# Substitutions in a minibinder against an Actinophytocola flavin reductase-like protein

The target was a flavin reductase like domain-containing protein from Actinophytocola.

Target sequence: MTHWPTGVAVVTTADRDGWWWGFTASAVSEVSARPPLVSVCVDRDAHCRSVFTAADAYAVHVLRAGQEELADRFTRDSANDFEGLPVSWGFEDVPLLDDVAVRLECRSVRSMPAGDHVILLGEVVRARTGPHEPLVYLEQGFRRLARPDTLPRAS

Starting binder: SLERKVIELNMKPPAEVYENVVAEAIITIEQPEGAEPGEEVEVELKVELDVNGKEFEFEAEEEMSHGKAMKEAKKFIEEVVAEEAQ

Co-folded model of the target and the binder:
């Protein structure tokens, strides 16, 4: 699927012991508007998988252009991915990242095994959008979209 | 004896709850590496908090779980921010 463009998201939660967890996902899907549902996928073999399948809540951060380092940080399957990051807390004390293109705070609805991944279905309880262009992933590399004001206007 | 690790986190109170407050905290947790989930271990907790340019600090050294330490840090931040927002 190297020719399949996607957004890039960081998904975060806190476990029952109070540890913060996150992973980078290349796909966030809008599943429903009423109720507002989204899906994200976590690798079945990821160290964090069991935490996210057990979580009651999580946050999905669609990254903006320029956040490639943040995206890379959460691909490492590391226990200390949050060191040095400004973090706030939200619904159900889920750790939140700021300055992203879109931030969705989700209540877990269910998880579903799907081959080598698990689909996390969540109901959006709070959403925040910023003025930033999204970070795009295509052909195993980060890209950014052209800004609308750089294109000819339709007449 | 187990090796100890230091976890440094930066936290901000949620902007939606605390209007007209600019706050950021540095939370330092030193604890044994490999502690079990929920296990009470010897924790050194330090919270350095700035609220609207004023500095506040909280320290504790006691047996507690990682989750307890995080809750104590958050409680301190929330209490100070609420007082400074009044």
């Amino acid at each position: 699927m190297t020719h399949w463009p996607t957004g890039v998201a960081v998904v975060t939660t806190a476990d029952r012991d109070g540890w913060w967890w996150g992973f980078t996902a290349s796909a966030v899907s809008e599943v429903s508007a009423r109720p507002p549902l989204v899906s994200v996928c976590v690798d079945r073999d990821a160290h964090c998988r069991s935490v996210f399948t057990a979580a009651d809540a999580y946050a999905v951060h669609v990254l903006r252009a320029g956040q490639e380092e943040l995206a890379d940080r959460f691909t490492r399957d590391s226990a200390n991915d949050f060191e040095g990051l400004p973090v706030s807390w939200g619904f159900e004390d889920v750790p939140l990242l700021d300055d992203v293109a879109v931030r969705l705070e989700c209540r877990s609805v269910r998880s579903m095994p799907a081959g080598d991944h698990v689909i996390l279905l969540g109901e959006v309880v709070r959403a925040r959008t910023g003025p930033h262009e999204p970070l795009v992933y295509l052909e195993q590399g980060f890209r950014r979209l052209a800004r609308p004001d750089t294109l000819p206007r339709a007449s | 004896s187990l090796e100890r690790k230091v976890i440094e986190l930066n936290m901000k109170p949620p902007a939606e709850v605390y209007e007209n407050v600019v706050a950021e905290a540095i939370i330092t947790i030193e604890q044994p590496e490999g502690a079990e989930p929920g296990e009470e271990v010897e924790v050194e907790l330090k919270v350095e908090l700035d609220v609207n340019g004023k500095e506040f600090e909280f320290e504790a050294e006691e047996e507690m779980s990682h989750g307890k330490a995080m809750k104590e840090a958050k409680k301190f931040i929330e209490e100070v921010v609420a007082e400074e927002a009044q």

All structures and binding outcomes here were computed, not measured in an assay.

## The first strand and its neighbours

The first mutant was Glu8Lys + Met70Arg + Ile77Pro. On the binder's first strand, Glu8 had grazed target Glu83 and Gly84, while on its helix Met70 lay against target Trp20 and Ile77 against target Trp89. Predicted affinity was far lower than for the starting design, which remained the reference, the best design so far. No reliable complex emerged. Proline may have disrupted the helix, though the other substitutions could have contributed.

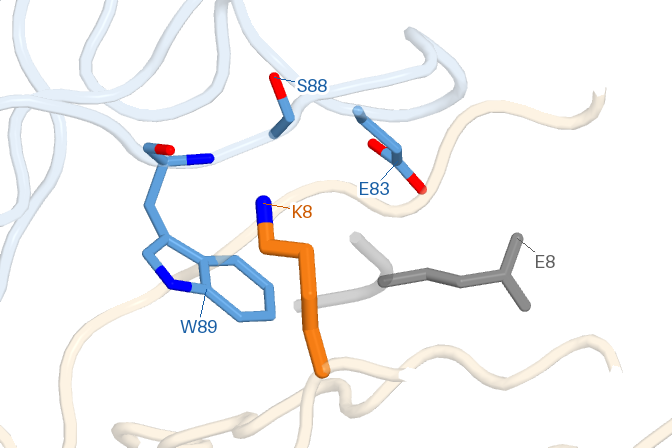
Glu8Lys with target Glu83, Ser88 and Trp89, showing the old side chain in gray, the new one in orange and target residues in blue. Throughout, dashed lines are the polar contacts of just the one model drawn; the discussion ignores those that don't recur across predictions.

In Leu9Met + Asn10His + Pro14Ser, Leu9 had touched target Trp20 and Phe82, Asn10 had paired backbones with target Val87, and the loop residue Pro14 had rested on target Trp89. The effect on predicted binding was positive, and this mutant became the reference. Met9 kept target Trp20, His10 kept the pairing and added packing against target Gly84, and Ser14 only brushed target Trp89. Binder Met11 also reached target Val87 and Ser88, suggesting a closer fit along the strand.

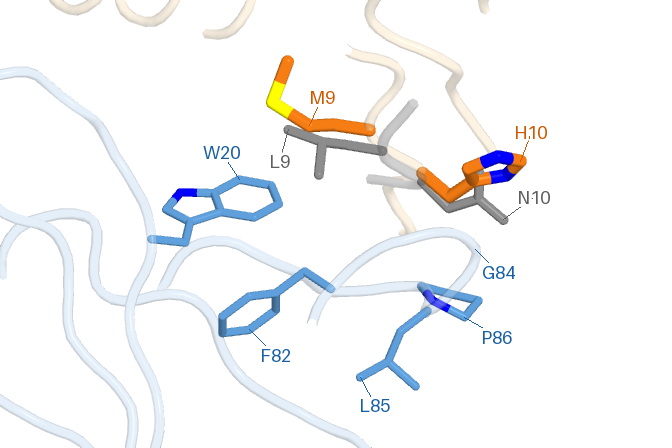
Asn10His and Leu9Met with target Trp20, Phe82 and Gly84.

Lys12Arg + Pro13Leu changed the end of that strand. Lys12 had touched target Pro86 and paired with target Val87, while Pro13 had no lasting contact. Predicted affinity went sharply down. Arg12 kept those contacts and added a hydrogen bond to the target Gly84 backbone, but binder His10 and Gly38 lost their backbone bonds to target Val87 and Asp17, respectively. Those losses probably outweighed the gain.

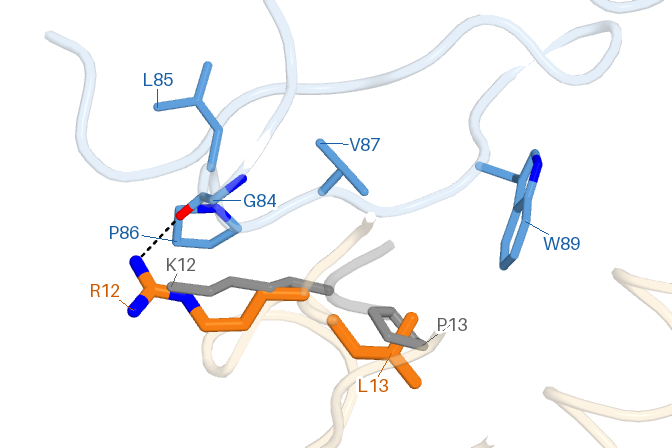
Lys12Arg + Pro13Leu with target Gly84, Pro86 and Val87.

His10Tyr + Gln31Tyr replaced the histidine lying on target Gly84 and a second-strand glutamine that skimmed target Trp19. The mutant's modelled affinity appeared lower than the reference's. Tyr10 still paired with target Val87 but no longer lay on Gly84, and Tyr31 gained nothing. The larger ring may have fitted position 10 less well.

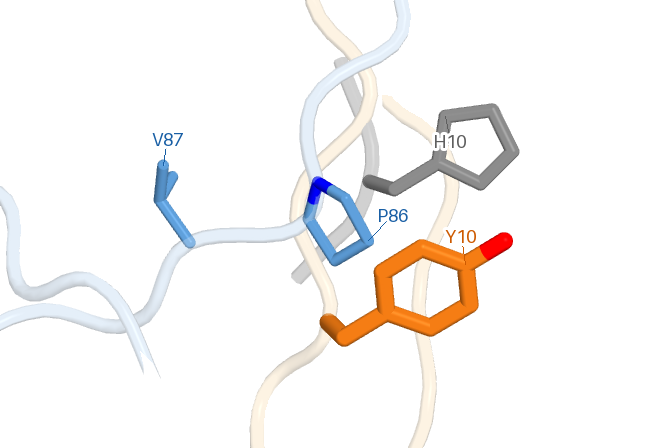
His10Tyr with target Pro86 and Val87.

## The helix and the edges of the site

In Glu61Asn + His66Lys, Glu61 on the fourth strand had no regular target partner, while His66 on the helix had touched target Gly18 and Trp19. The computed effect on binding was positive, and both substitutions were carried forward. Lys66 stayed on target Trp19, binder Met9 joined it there, and binder Glu8 gained a backbone bond to target Gly84, although some packing by binder Ile7 and Met11 was lost. Longer strand pairing was a plausible reason, but neither substitution was tested alone.

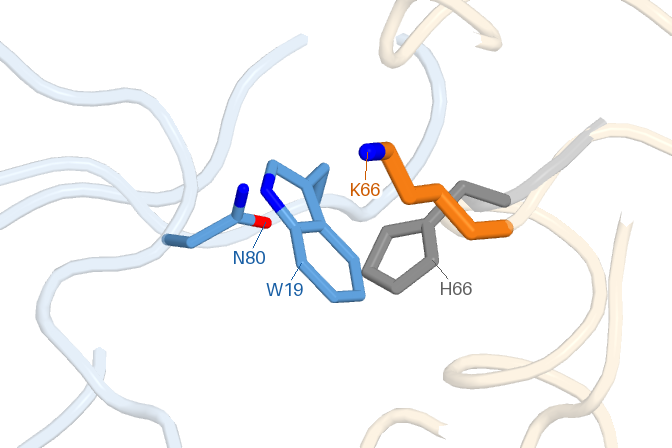
His66Lys with target Trp19 and Asn80.

Glu16Trp + Glu78Leu replaced two acidic residues. Glu16, in a loop, had formed a salt bridge with target Arg128. Helical Glu78 had hydrogen-bonded to target Trp89 while sitting near the like charge of target Asp93. Expected affinity fell steeply. Trp16 settled against target Phe91 and Arg126, and Leu78 hardly reached target Trp89. New packing and less repulsion apparently could not repay the lost polar bonds.

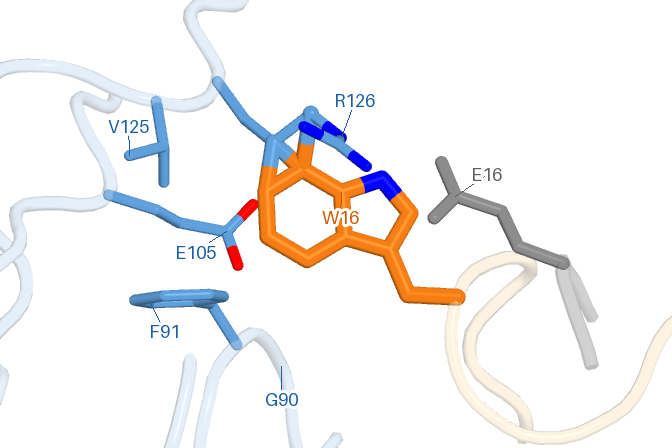
Glu16Trp with target Phe91, Glu105 and Arg126.

For Glu24Ser + Met70Asn, Glu24 on the second strand had made no persistent contact, while Met70 had leaned on target Trp19 and Trp20. Predicted affinity was higher than the reference's, so this mutant took its place. Asn70 kept target Trp19 and hydrogen-bonded to the target Gly18 backbone. Binder Lys66 gained a hydrogen bond to target Asn80, and binder Ile29 reached target Trp19. A short, neutral amide may suit this spot, where target backbone is accessible beside the rings, although Ser24 could also have mattered.

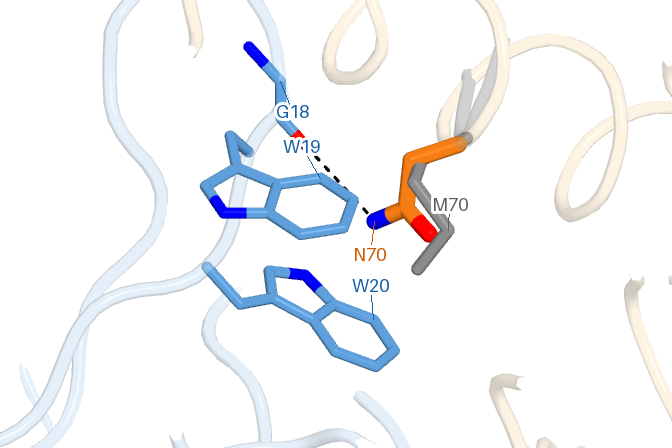
Met70Asn with target Gly18, Trp19 and Trp20.

## Around target Gly18 and Gly84

His10Trp + Gly67Gln altered the histidine on target Gly84 and a helix glycine in light contact with target Asp17, Gly18 and Trp19. The effect on predicted binding was strongly negative. The binder could not be placed with confidence, leaving no contacts to interpret. Crowding was possible at either position.

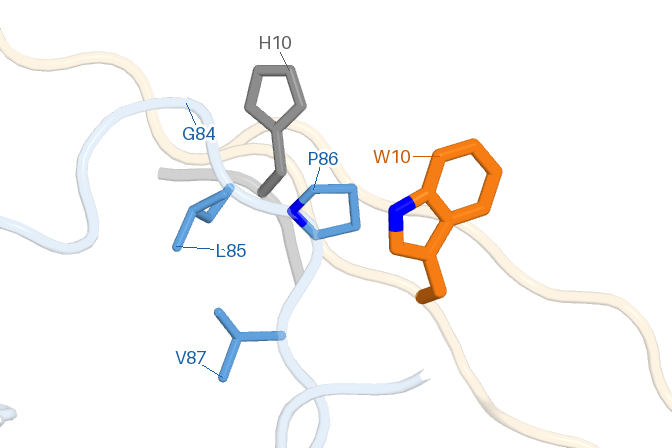
His10Trp with target Gly84, Leu85, Pro86 and Val87.

In Lys68Tyr + Asn70Leu, both on the helix, Lys68 had shared a backbone bond with target Asp17, and Asn70 had bonded to target Gly18. Computed affinity went down. Tyr68 preserved its backbone bond, whereas Leu70 touched target Trp19 and Trp20 without a hydrogen bond, as methionine had. That supported the idea that the polar bond was worth more here than extra hydrophobic contact.

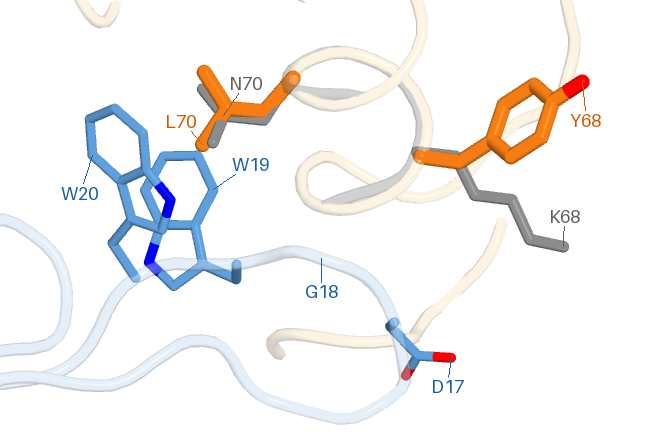
Asn70Leu and Lys68Tyr with target Asp17, Gly18, Trp19 and Trp20.

Glu8Thr + His10Leu returned to the first strand, where Glu8 had bonded through its backbone to target Glu83 and Gly84, and His10 had engaged target Gly84 and Val87. Modelled affinity seemed lower than the reference's. The strand pairing survived, and Leu10 added target Leu85, but the bond to target Glu83 disappeared, as did the one from binder Lys66 to target Asn80. The binder may have seated a little differently.

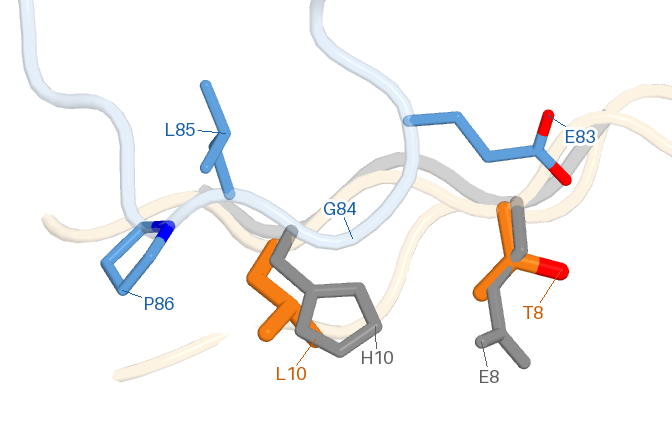
His10Leu and Glu8Thr with target Glu83, Gly84 and Leu85.

Ile7Asn + Glu8Tyr replaced an isoleucine resting on target Glu83 and the glutamate bonded to target Glu83 and Gly84. The predicted effect on binding was large and negative. Asn7 merely grazed target Gly84, Tyr8 traded the backbone bonds for contact with target Trp20, and binder Met9 left target Trp19 and Phe82. This end of the strand had probably come out of alignment.

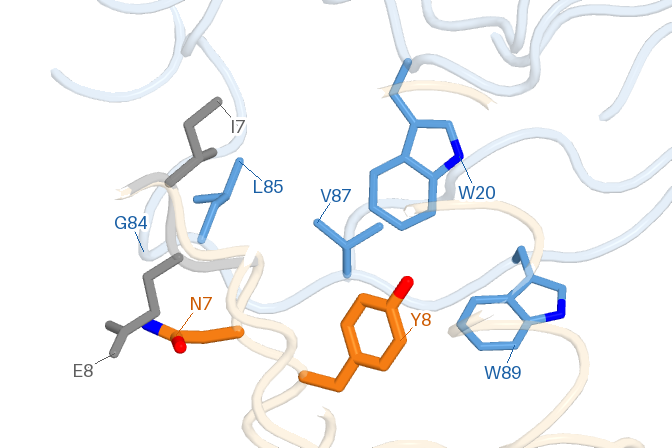
Glu8Tyr and Ile7Asn with target Trp20 and Gly84.

In Lys66Leu + Gly67Tyr, Lys66 had lain along target Trp19 and bonded to target Asn80, with Gly67 just touching target Asp17 through Trp19. Predicted affinity dropped sharply, and no dependable pose was found. Leucine's side chain cannot make that hydrogen bond, and tyrosine may have been too bulky for the glycine's space.

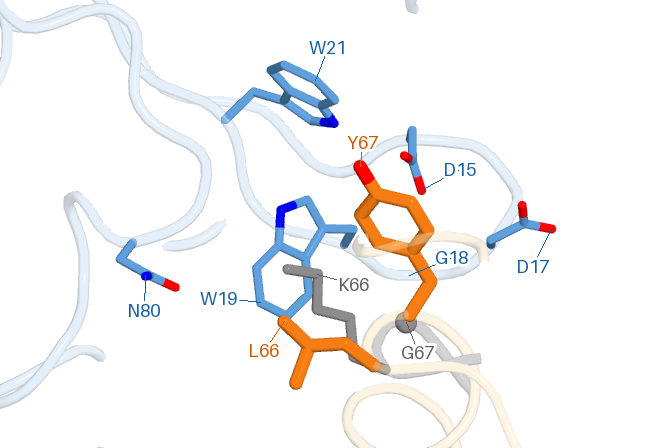
Lys66Leu + Gly67Tyr with target Asp17, Trp19 and Asn80.

## The target tryptophans and their polar border

Asn70Glu + Lys74Ile changed the amide bonded to target Gly18 and a helix lysine that had lain on target Trp89 while forming a salt bridge with target Asp93. Against the reference, expected affinity was far lower. Without a trustworthy complex, only chemistry suggested why: a charged glutamate side chain cannot donate a hydrogen bond to a backbone carbonyl, and isoleucine cannot form a salt bridge.

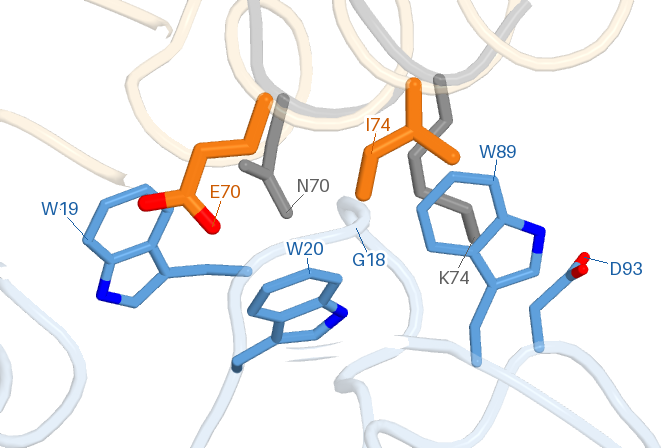
Lys74Ile and Asn70Glu with target Gly18, Trp89 and Asp93.

Next came Lys12Tyr + Ser14Ile + Lys71Thr. Lys12 had engaged target Val87 and Ser88 and formed a salt bridge with target Asp98, while Ser14 had skimmed target Ser88 and Trp89. Helical Lys71 had bonded to the target Arg16 backbone and touched target Asp17 and Gly18. The effect on computed binding was strongly negative, with no convincing pose. Removing either lysine's polar contact might have been responsible.

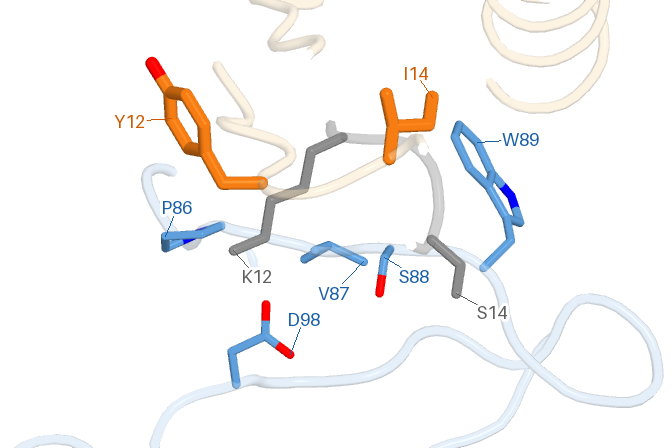
Lys12Tyr and Ser14Ile with target Ser88, Trp89 and Asp98.

Glu8His + Gly67Asn revisited the glutamate paired with target Gly84 and the glycine beside target Gly18. Modelled affinity was far down, and the binding position was uncertain. Every mutant replacing Gly67 had now behaved this way, hinting at little room for a side chain, though each carried another substitution.

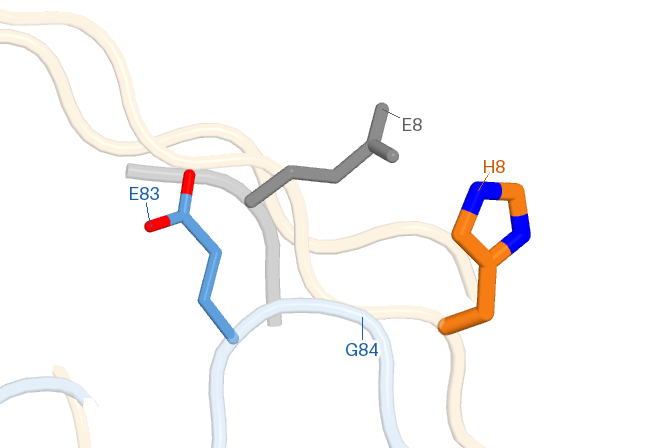
Glu8His with target Glu83 and Gly84.

In Pro37Lys + Lys68Phe + Ile77Tyr, the loop residue Pro37 had nestled against target Trp19, Trp21 and Ala79, Lys68 had bonded to target Asp17, and Ile77 had touched target Trp89. Predicted affinity was much lower than the reference's. Lys37 and Tyr77 kept the tryptophan contacts, but Lys37 lost target Ala79 and Phe68 lost the backbone bond. Binder Met9 and His10 also lost packing, so the larger side chains may have unsettled the wider fit.

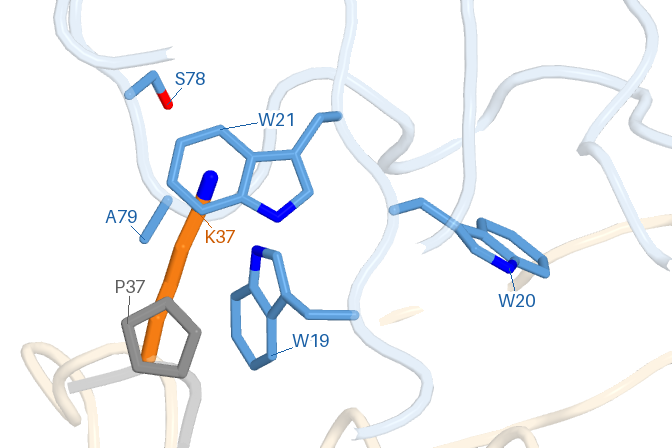
Pro37Lys with target Trp19, Trp21 and Ala79.

Ile7His + Met9Trp replaced the isoleucine on target Glu83 and the methionine among target Trp19, Trp20 and Phe82. The effect on predicted binding was strongly negative. The binder shifted: His7 took over target Trp19 and Trp20, Trp9 moved to target Ser88 and Trp89, and binder Glu8 paired with target Val87 instead of Gly84. The strand had apparently slipped register, perhaps because tryptophan did not fit where leucine and methionine had.

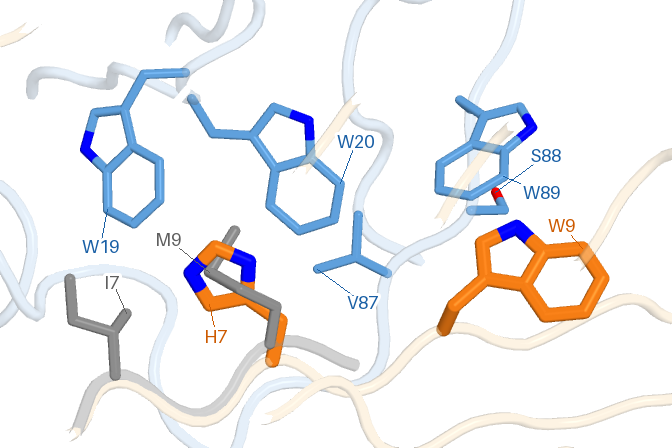
Met9Trp and Ile7His with target Trp19, Trp20, Ser88 and Trp89.

## The whole interface

The best design carried Leu9Met + Asn10His + Pro14Ser + Glu24Ser + Glu61Asn + His66Lys + Met70Asn. Its predicted binding was far better than the starting design's, and its interface was modelled with confidence.

Final binder: SLERKVIEMHMKPSAEVYENVVASAIITIEQPEGAEPGEEVEVELKVELDVNGKEFEFEANEEMSKGKANKEAKKFIEEVVAEEAQ

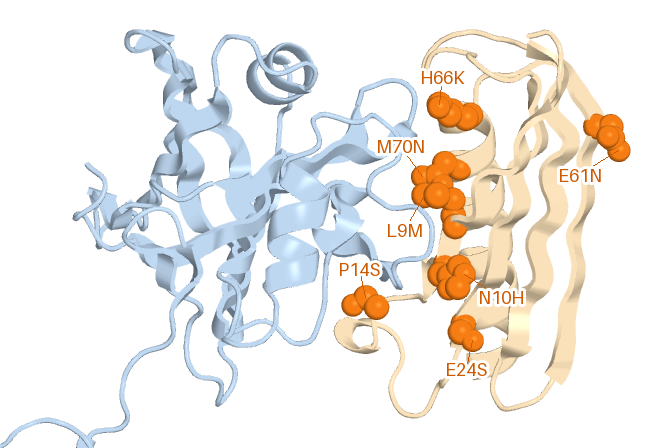
The final complex, with the target in pale blue, the binder in pale orange and side chains that differ from the start as orange spheres.

The predictions favored a binder strand whose backbone paired with target Gly84 and Val87 through positions 8, 10 and 12. Its preferred side chains were isoleucine at 7, glutamate at 8, a modest histidine ring at 10, and flexible hydrophobic methionines at 9 and 11 against the target's aromatic rings. Binder Ile29 and Pro37 covered target Trp19, while binder Ile77 and Glu78 met target Trp89.

On the helix, they favored lysine at 66, glycine at 67 and a short hydrogen-bond donor at 70. Around the rim, they favored keeping complementary charges: binder Lys12 with target Asp98, binder Lys74 with target Asp93, and binder Glu16 with target Arg103 and Arg126.

Because substitutions always came in groups, these preferences remained inferences. With that caveat, the predictions argued against proline within the helix, any side chain at 67, tyrosine or tryptophan at 8 through 10, and trading hydrogen bonds or salt bridges for more hydrophobic contact.